User: The target is a DUF1610 domain-containing protein from Thermoprotei: MVSLLGTNAGGHLGWITKRCVICNRRLIVGKDKIYHCPKCVKLGIQAYFCEADGKVLHGKCPYCGNELVPLL

The starting binder is a nanobody: QVQLVESGGGMVQPGGSLRLSCAASGFTIHHHTMSWVRRAPGKGPEWVSTIYFIGGNPSYADSVKGRFTISRDNAKNTLYLQMNSLKPEDTALYYCTALHLPYHYYDGRAEEYWGQGTQVTVSS

The predicted pose of the binder on its target:
């Protein structure tokens, strides 16, 4: 049984992760609930948010004011 | 050192107008999302308005839409709140806030700065 999660440059277990802009908590894609701003991400800004801070922001992107969208 | 200093508060009758100013130093407001937050006597903070870093239209609380206008003058490094048609329920201490937002995770996390507030009192 081979896991793609076990491959990276250092031979360590690798995860697809994002960081919450507000609290800097590491968010695991597929495990944690992650929100993002599609407009800002297209501009090259790493606009990702944990569920808790998405609620604090009332579902609005702090960069541009657009609605935050779940990262699927 | 980052500083936000609000001014322009005072006493005004219902229906009147005031313009609040928030002078920023130690950073350039052009690169920050800026907000007004108010605190009425005996109540917690209430968000009023936000003008965004990337642009787009400002946002307003429902209670102030159509009456308040947020704006900024980047050359003077100053944020404004034009308040028209003031009501007694607008009585509060008004705070200016600035939100520093990173582009990348290694730039750190968001940081929020607050002024000391300016008092607005609306009464007959």
């Amino acid at each position: 049984m081979v896991s793609l999660l076990g491959t990276n440059a250092g031979g360590h277990l690798g995860w697809i992760t994002k960081r919450c802009v507000i609290c800097n908590r590491r968010l695991i894609v597929g495990k944690d609930k992650i929100y993002h701003c599609p407009k800002c991400v297209k501009l090259g800004i790493q606009a990702y948010f944990c569920e808790a801070d998405g609620k604090v922001l009332h579902g609005k992107c702090p960069y541009c004011g657009n609605e935050l969208v779940p990262l699927l | 050192q980052v500083q936000l200093v609000e001014s322009g508060g005072g006493m005004v009758q219902p229906g009147g107008s005031l313009r609040l100013s928030c002078a920023a130093s130690g950073f350039t407001i052009h690169h920050h999302t800026m907000s007004w937050v108010r605190r009425a006597p005996g109540k917690g903070p209430e968000w009023v308005s936000t003008i965004y870093f990337i642009g787009g239209n400002p946002s307003y609380a429902d209670s102030v839409k159509g009456r308040f206008t947020i704006s900024r003058d980047n050359a003077k490094n100053t944020l404004y709140l034009q308040m028209n048609s003031l009501k007694p329920e607008d009585t509060a201490l008004y705070y200016c806030t600035a939100l520093h937002l990173p582009y990348h995770y290694y730039d750190g996390r968001a940081e929020e700065y607050w002024g000391q507030g300016t008092q607005v009192t609306v009464s007959s």

Where do they meet?

Reply: Mainly at the target loop from Pro62 to Gly65. The binder's CDR2 lies against it through Tyr52, Phe53 and Ile54, and Thr33 in CDR1 hydrogen-bonds to its backbone. CDR3 touches the same loop and reaches target residues around Val21 and Ile45. Numbering is sequential along each chain rather than by an antibody scheme. All structures and binding outcomes here are computed predictions, not measurements.

User: What happens when the binder takes Gly55 to Ser, Tyr105 to Met and Ala110 to Ser?

Reply: Predicted binding is about unchanged, so the starting design remains the parent, the best design so far and the basis for new mutants. Ser55 gains a hydrogen bond to the backbone of target Cys64. Met105 loses the bond to target Gln46 and most of the contact with Arg19, while Ser110 trades a bond to target Val21 for one to Ile22. Gains and losses may cancel.

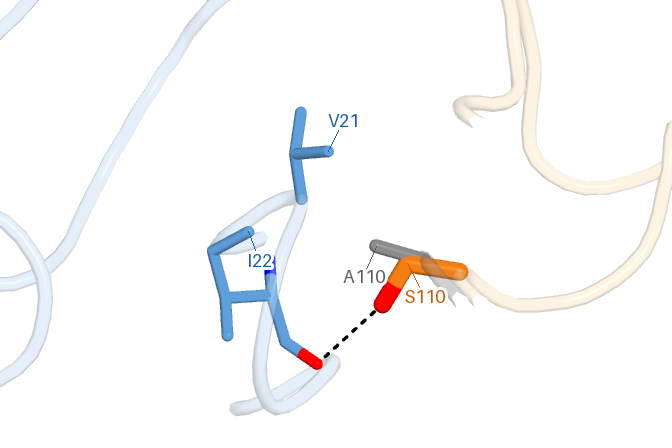
Ala110 to Ser beside target Val21 and Ile22, with the old side chain gray, the new one orange and target residues blue. Each close-up shows one of several predicted models, with close polar atoms joined by dashes; the description keeps to bonds found in a majority of the models.

User: And Thr33 to Tyr, Ile54 to Val and Tyr103 to Lys?

Reply: This mutant is expected to be a far weaker binder and is dropped. It has no reliable placement on the target, so any explanation rests on the parent's contacts. Tyrosine may be too large where Thr33 bonds to target Pro62, and the other mutations alter both side chains that cover hydrophobic target Ile45.

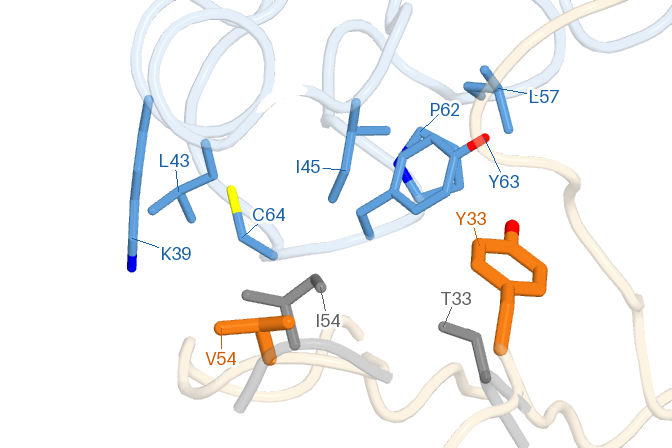
Ile54 to Val and Thr33 to Tyr, with target residues including Ile45, Pro62, Tyr63 and Cys64.

User: What about Phe53 to Val, Tyr103 to Leu and Glu112 to Leu?

Reply: These are predicted to improve binding, and the mutant becomes the parent. Val53 keeps the packing and backbone hydrogen bond with target Tyr63. Leu103 touches that ring as well as target Ile45, suggesting that an aliphatic side chain suits this hydrophobic patch. Leu112 makes no lasting contact. The gain comes despite Tyr105 leaving target Arg19 and Gln46, and Ala110 losing its bond to target Val21. No single mutation can be credited.

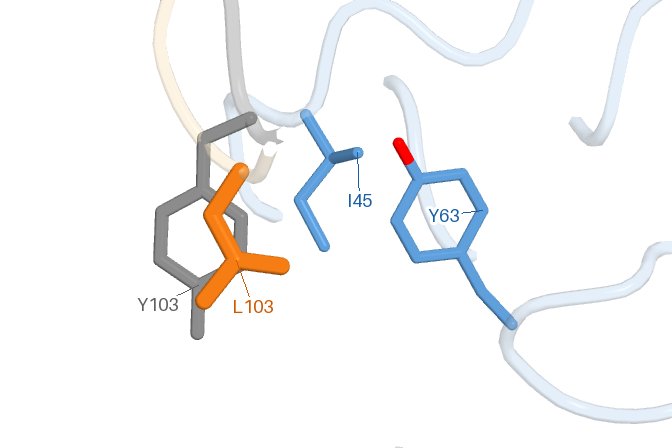
Tyr103 to Leu with target Ile45 and Tyr63.

User: How about Tyr52 to Val, Leu101 to Phe and Leu103 to Tyr?

Reply: A much weaker binder is expected, so the parent stays. The mutant's position is uncertain, but the parent's Tyr52 ring spans target Pro62 through Gly65, which valine is probably too small to cover. Larger rings at binder positions 101 and 103 may add to the cost.

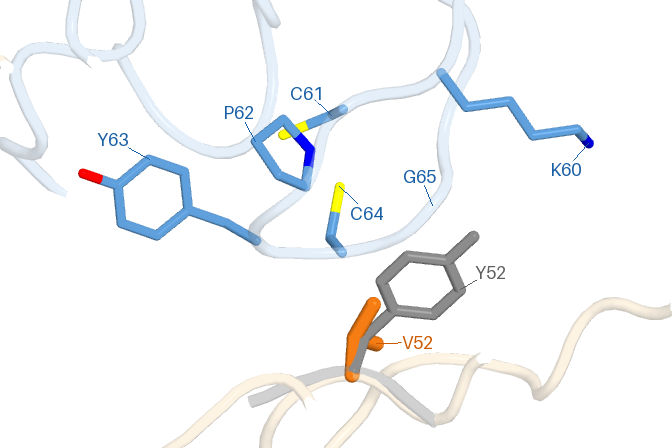
Tyr52 to Val, overlaid on the parent's pose, with target Lys60 through Gly65.

User: Tyr52 to Asp, Ser59 to Lys and Leu103 to Tyr?

Reply: That combination is predicted to impair binding severely. No dependable complex emerges. Aspartate would put a charge where a broad ring lay against the target loop, and Lys59 could be repelled by target Lys60, which the serine only brushes.

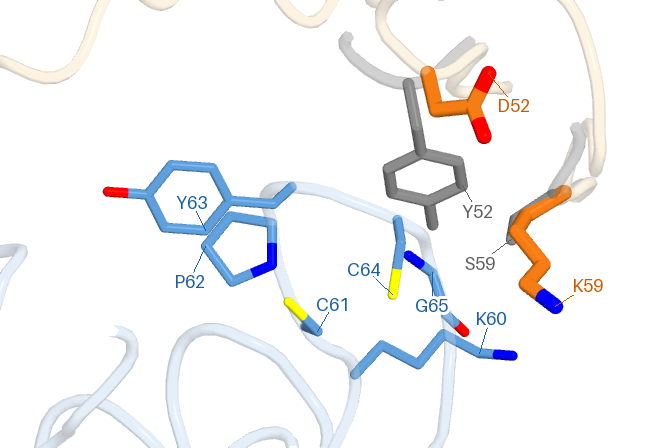
Tyr52 to Asp and Ser59 to Lys on the parent's pose, with target Lys60 through Gly65.

User: What do Leu101 to Trp, Pro102 to Tyr and Arg109 to Tyr do?

Reply: They are predicted to impair binding greatly, leaving the new contacts unknown. In the parent, Leu101 rests on target Pro62 and Tyr63, Pro102 on target Val21, and Arg109 on target Asn24. Bulky aromatics may crowd this surface, and losing proline could loosen the backbone that bonds to target Tyr63.

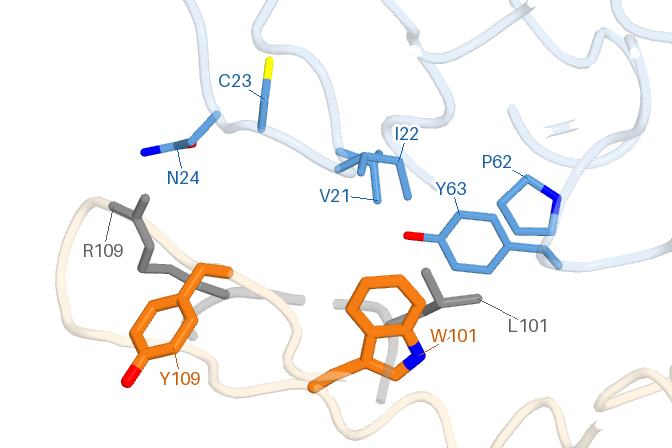
Leu101 to Trp and Arg109 to Tyr on the parent's pose, with target Val21 through Asn24, Pro62 and Tyr63.

User: And Leu101 to Phe, Leu103 to Gly and Asp107 to Gly?

Reply: The mutant is expected to be a far weaker binder, with no clear docking position. Gly103 has no side chain to cover target Ile45 and Tyr63, and Phe101 may fit poorly against target Pro62. Asp107 has no stable contact to lose, but the added glycines could make CDR3 too flexible.

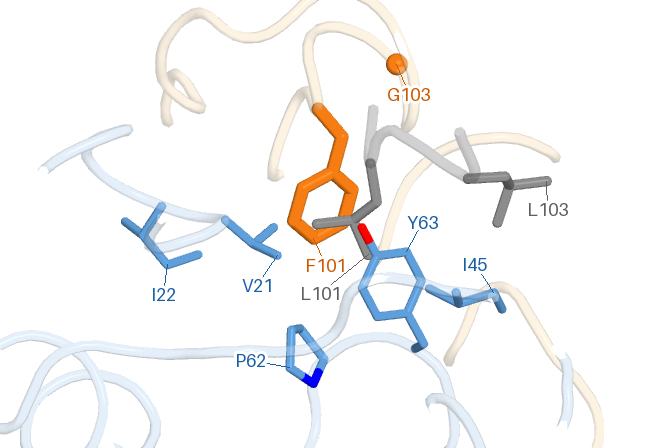
Leu101 to Phe and Leu103 to Gly, with target Val21, Ile22, Ile45, Pro62 and Tyr63.

User: What about Gly55 to His, Ser59 to Arg and Arg109 to Lys?

Reply: A weaker binder is expected, and the parent is kept. The His55 backbone bonds to target Lys39, Lys109 touches target Cys23 as well as Asn24, and Ala110 regains its bond to target Val21. However, Arg59 brings a positive charge against target Lys60, and that repulsion may outweigh the additions.

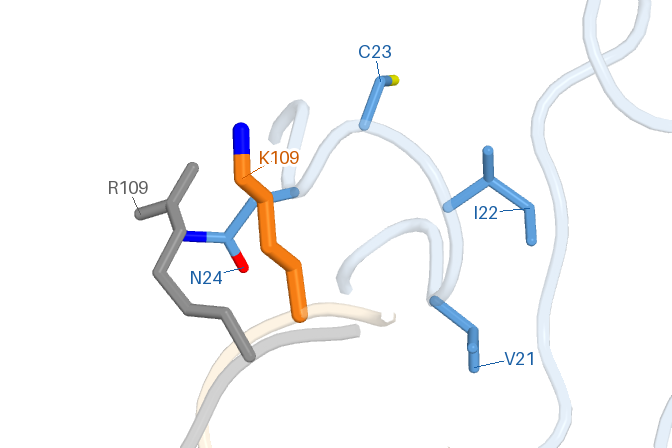
Arg109 to Lys with target Val21 through Asn24.

User: Tyr52 to Arg, Leu101 to Thr and Leu103 to Pro?

Reply: Together they are predicted to impair binding sharply, and the mutant cannot be placed with confidence. All three original side chains touch target Tyr63. Charged arginine and small, polar threonine probably cover it less well, while proline may bend CDR3.

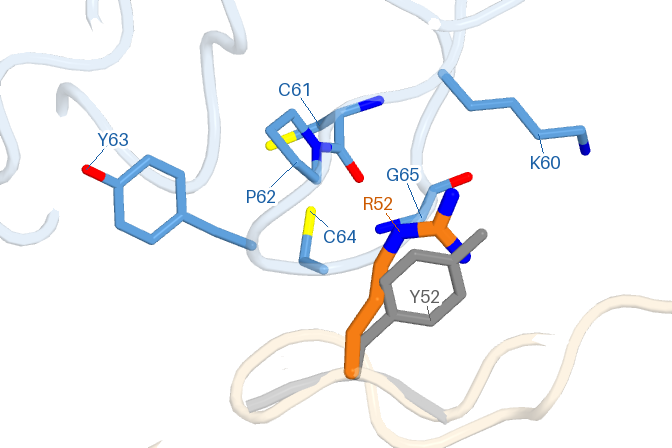
Tyr52 to Arg on the parent's pose, with target Lys60 through Gly65.

User: How do Thr33 to Ser, Tyr52 to Leu and Pro102 to Leu fare?

Reply: This is expected to be a much weaker binder, again without a trustworthy structure. Serine retains a hydroxyl that could bond to target Pro62, so suspicion falls more on losing the flat Tyr52 ring or the rigid Pro102. Hydrophobicity alone may not replace those shapes.

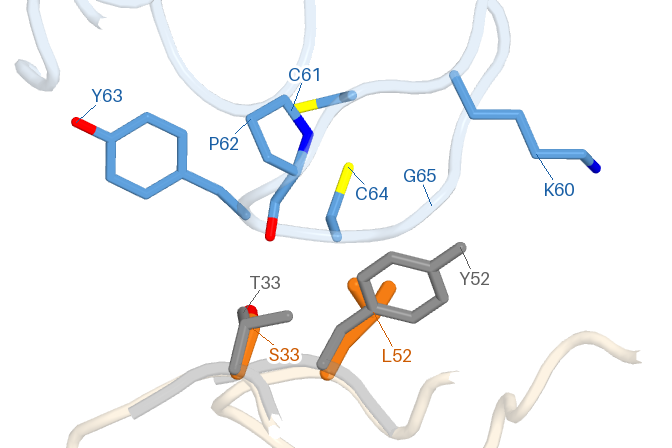
Tyr52 to Leu and Thr33 to Ser on the parent's pose, with target Lys60 through Gly65.

User: And His31 to Asp, Val53 to Phe and Leu112 to Glu?

Reply: These are predicted to impair binding. Phe53 still lies against target Tyr63 but lacks the backbone hydrogen bond here. Phenylalanine makes that bond in the starting design, so the ring does not rule it out. Binder positions 31 and 112 have no persistent target contact before or after, so contacts cannot explain any effect of their new negative charges.

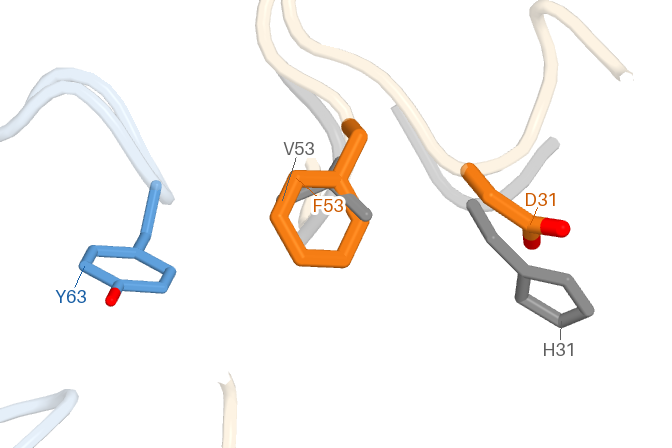
Val53 to Phe and His31 to Asp, with target Tyr63.

User: What about Val53 to Arg, His104 to Tyr and Leu112 to Glu?

Reply: A far weaker binder is expected. Arg53 keeps the backbone bond to target Tyr63 but loses the packing, Tyr104 only grazes target Gly44, and Glu112 forms no regular contact. Nonpolar contact at binder position 53 may matter, though this mutant and the previous one also share the loss of Leu112.

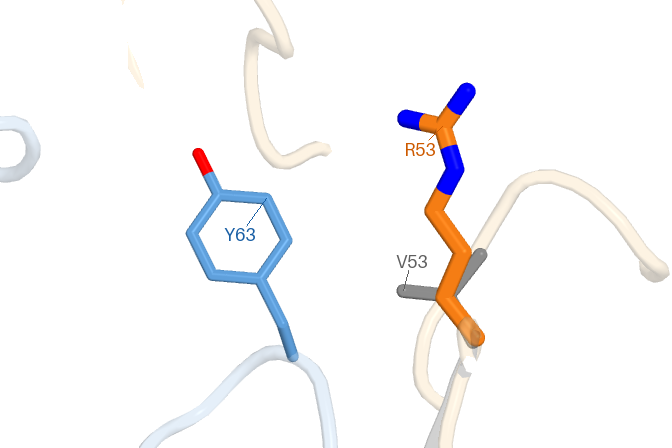
Val53 to Arg with target Tyr63.

User: Ser59 to Met, Leu103 to Asp and Arg109 to Gly?

Reply: The set is predicted to impair binding heavily, and no convincing arrangement appears. Asp103 would press a charge against target Ile45 and Tyr63, probably shedding water with little in return. Gly109 also removes the side chain that meets target Asn24.

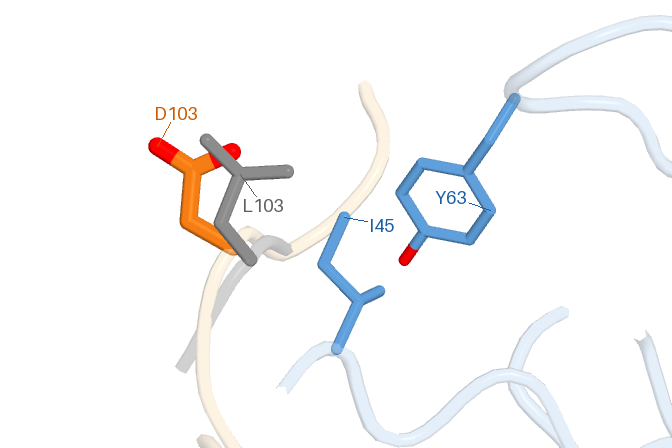
Leu103 to Asp with target Ile45 and Tyr63.

User: How about Pro58 to Ile, His100 to Arg and Leu103 to Ile?

Reply: This mutant is expected to be a stronger binder and becomes the parent. Ile103 stays on target Ile45 but leaves Tyr63, so that extra contact appears dispensable. Binder positions 58 and 100 make no consistent contact before or after, yet binder Asn57 gains a hydrogen bond to the backbone of target Cys64. Removing the neighboring proline may let CDR2 adjust, although the mutations' effects cannot be separated.

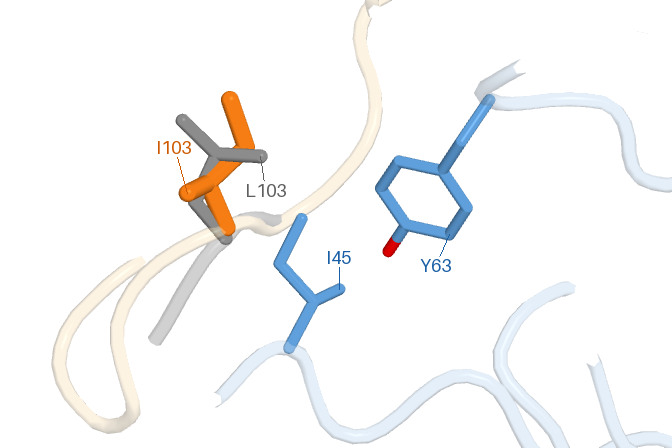
Leu103 to Ile with target Ile45 and Tyr63.

User: And Ser59 to Ile, Leu101 to Val and Arg109 to Phe?

Reply: They are predicted to impair binding greatly, so none is kept. Val101 still meets target Pro62 and Tyr63, Phe109 still meets target Asn24, and Ile59 loses only a glancing touch on target Lys60. Binder Ile103 even gains contact with target Tyr63. The contacts do not explain so large a drop.

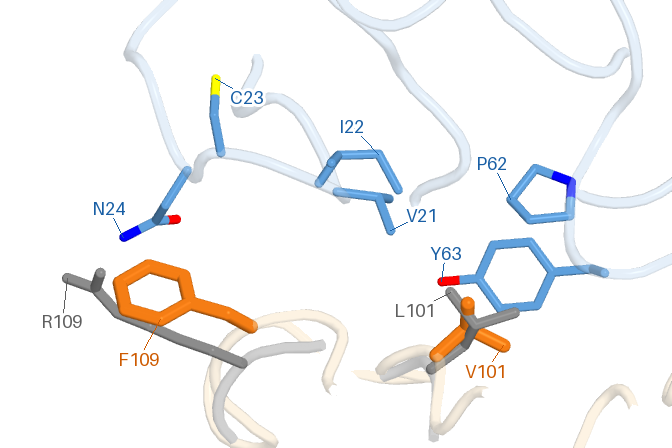
Leu101 to Val and Arg109 to Phe, with target Val21 through Asn24, Pro62 and Tyr63.

User: What about Thr33 to Met, Val53 to Phe and Ser59 to Glu?

Reply: The result is expected to be a much weaker binder. Glu59 forms a salt bridge with target Lys60, and Phe53 keeps both packing and backbone bonding with target Tyr63. Met33 touches target Pro62 but lacks threonine's hydroxyl and loses the hydrogen bond. That loss, or the added bulk at binder positions 33 and 53, may outweigh the salt bridge.

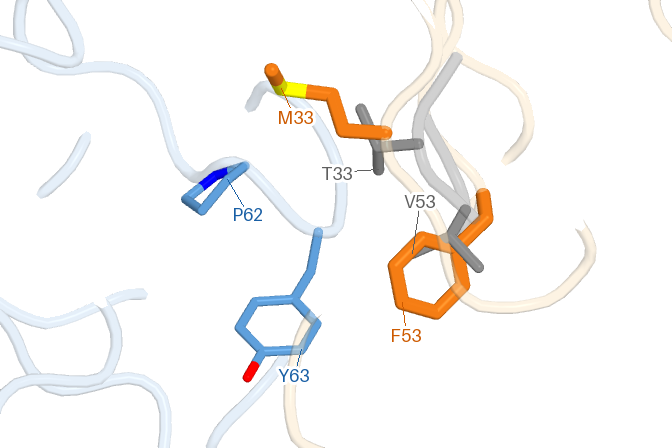
Val53 to Phe and Thr33 to Met, with target Pro62 and Tyr63.

User: Which design is best overall?

Reply: The current parent: QVQLVESGGGMVQPGGSLRLSCAASGFTIHHHTMSWVRRAPGKGPEWVSTIYVIGGNISYADSVKGRFTISRDNAKNTLYLQMNSLKPEDTALYYCTALRLPIHYYDGRAELYWGQGTQVTVSS

It carries Phe53 to Val, Pro58 to Ile, His100 to Arg, Tyr103 to Ile (by way of leucine) and Glu112 to Leu. It is expected to be a far stronger binder than the starting design, though its modelled interface is only moderately confident.

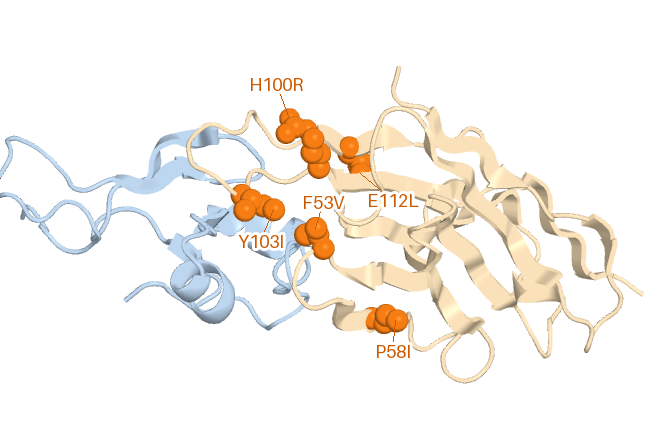
The whole final complex, with the target pale blue, the binder pale orange and side chains that differ from the start as orange spheres.

User: What does this target want from a binder?

Reply: The predictions favor close, mostly nonpolar packing around target Pro62, Tyr63 and Ile45, supported by hydrogen bonds to the target backbone. On the binder, that means a broad aromatic ring at Tyr52, branched aliphatic residues at Val53 and Ile54, leucine at 101, rigid proline at 102, and isoleucine or leucine at 103. Small polar Thr33 and Asn57 supply hydrogen bonds, and the long Arg109 side chain reaches target Asn24. Ile58, Arg100 and Leu112 accompany the predicted gains without a clear interface role.

The predictions disfavor replacing Tyr52, Leu101 or Pro102, adding bulk at binder position 33, putting charge at 52, 53 or 103, and placing a positive residue near target Lys60. Extra contacts are no guarantee, since the bond between binder Ala110 and target Val21 returns in several mutants predicted to be weaker. Because every mutant combines mutations, these preferences for individual positions remain inferences.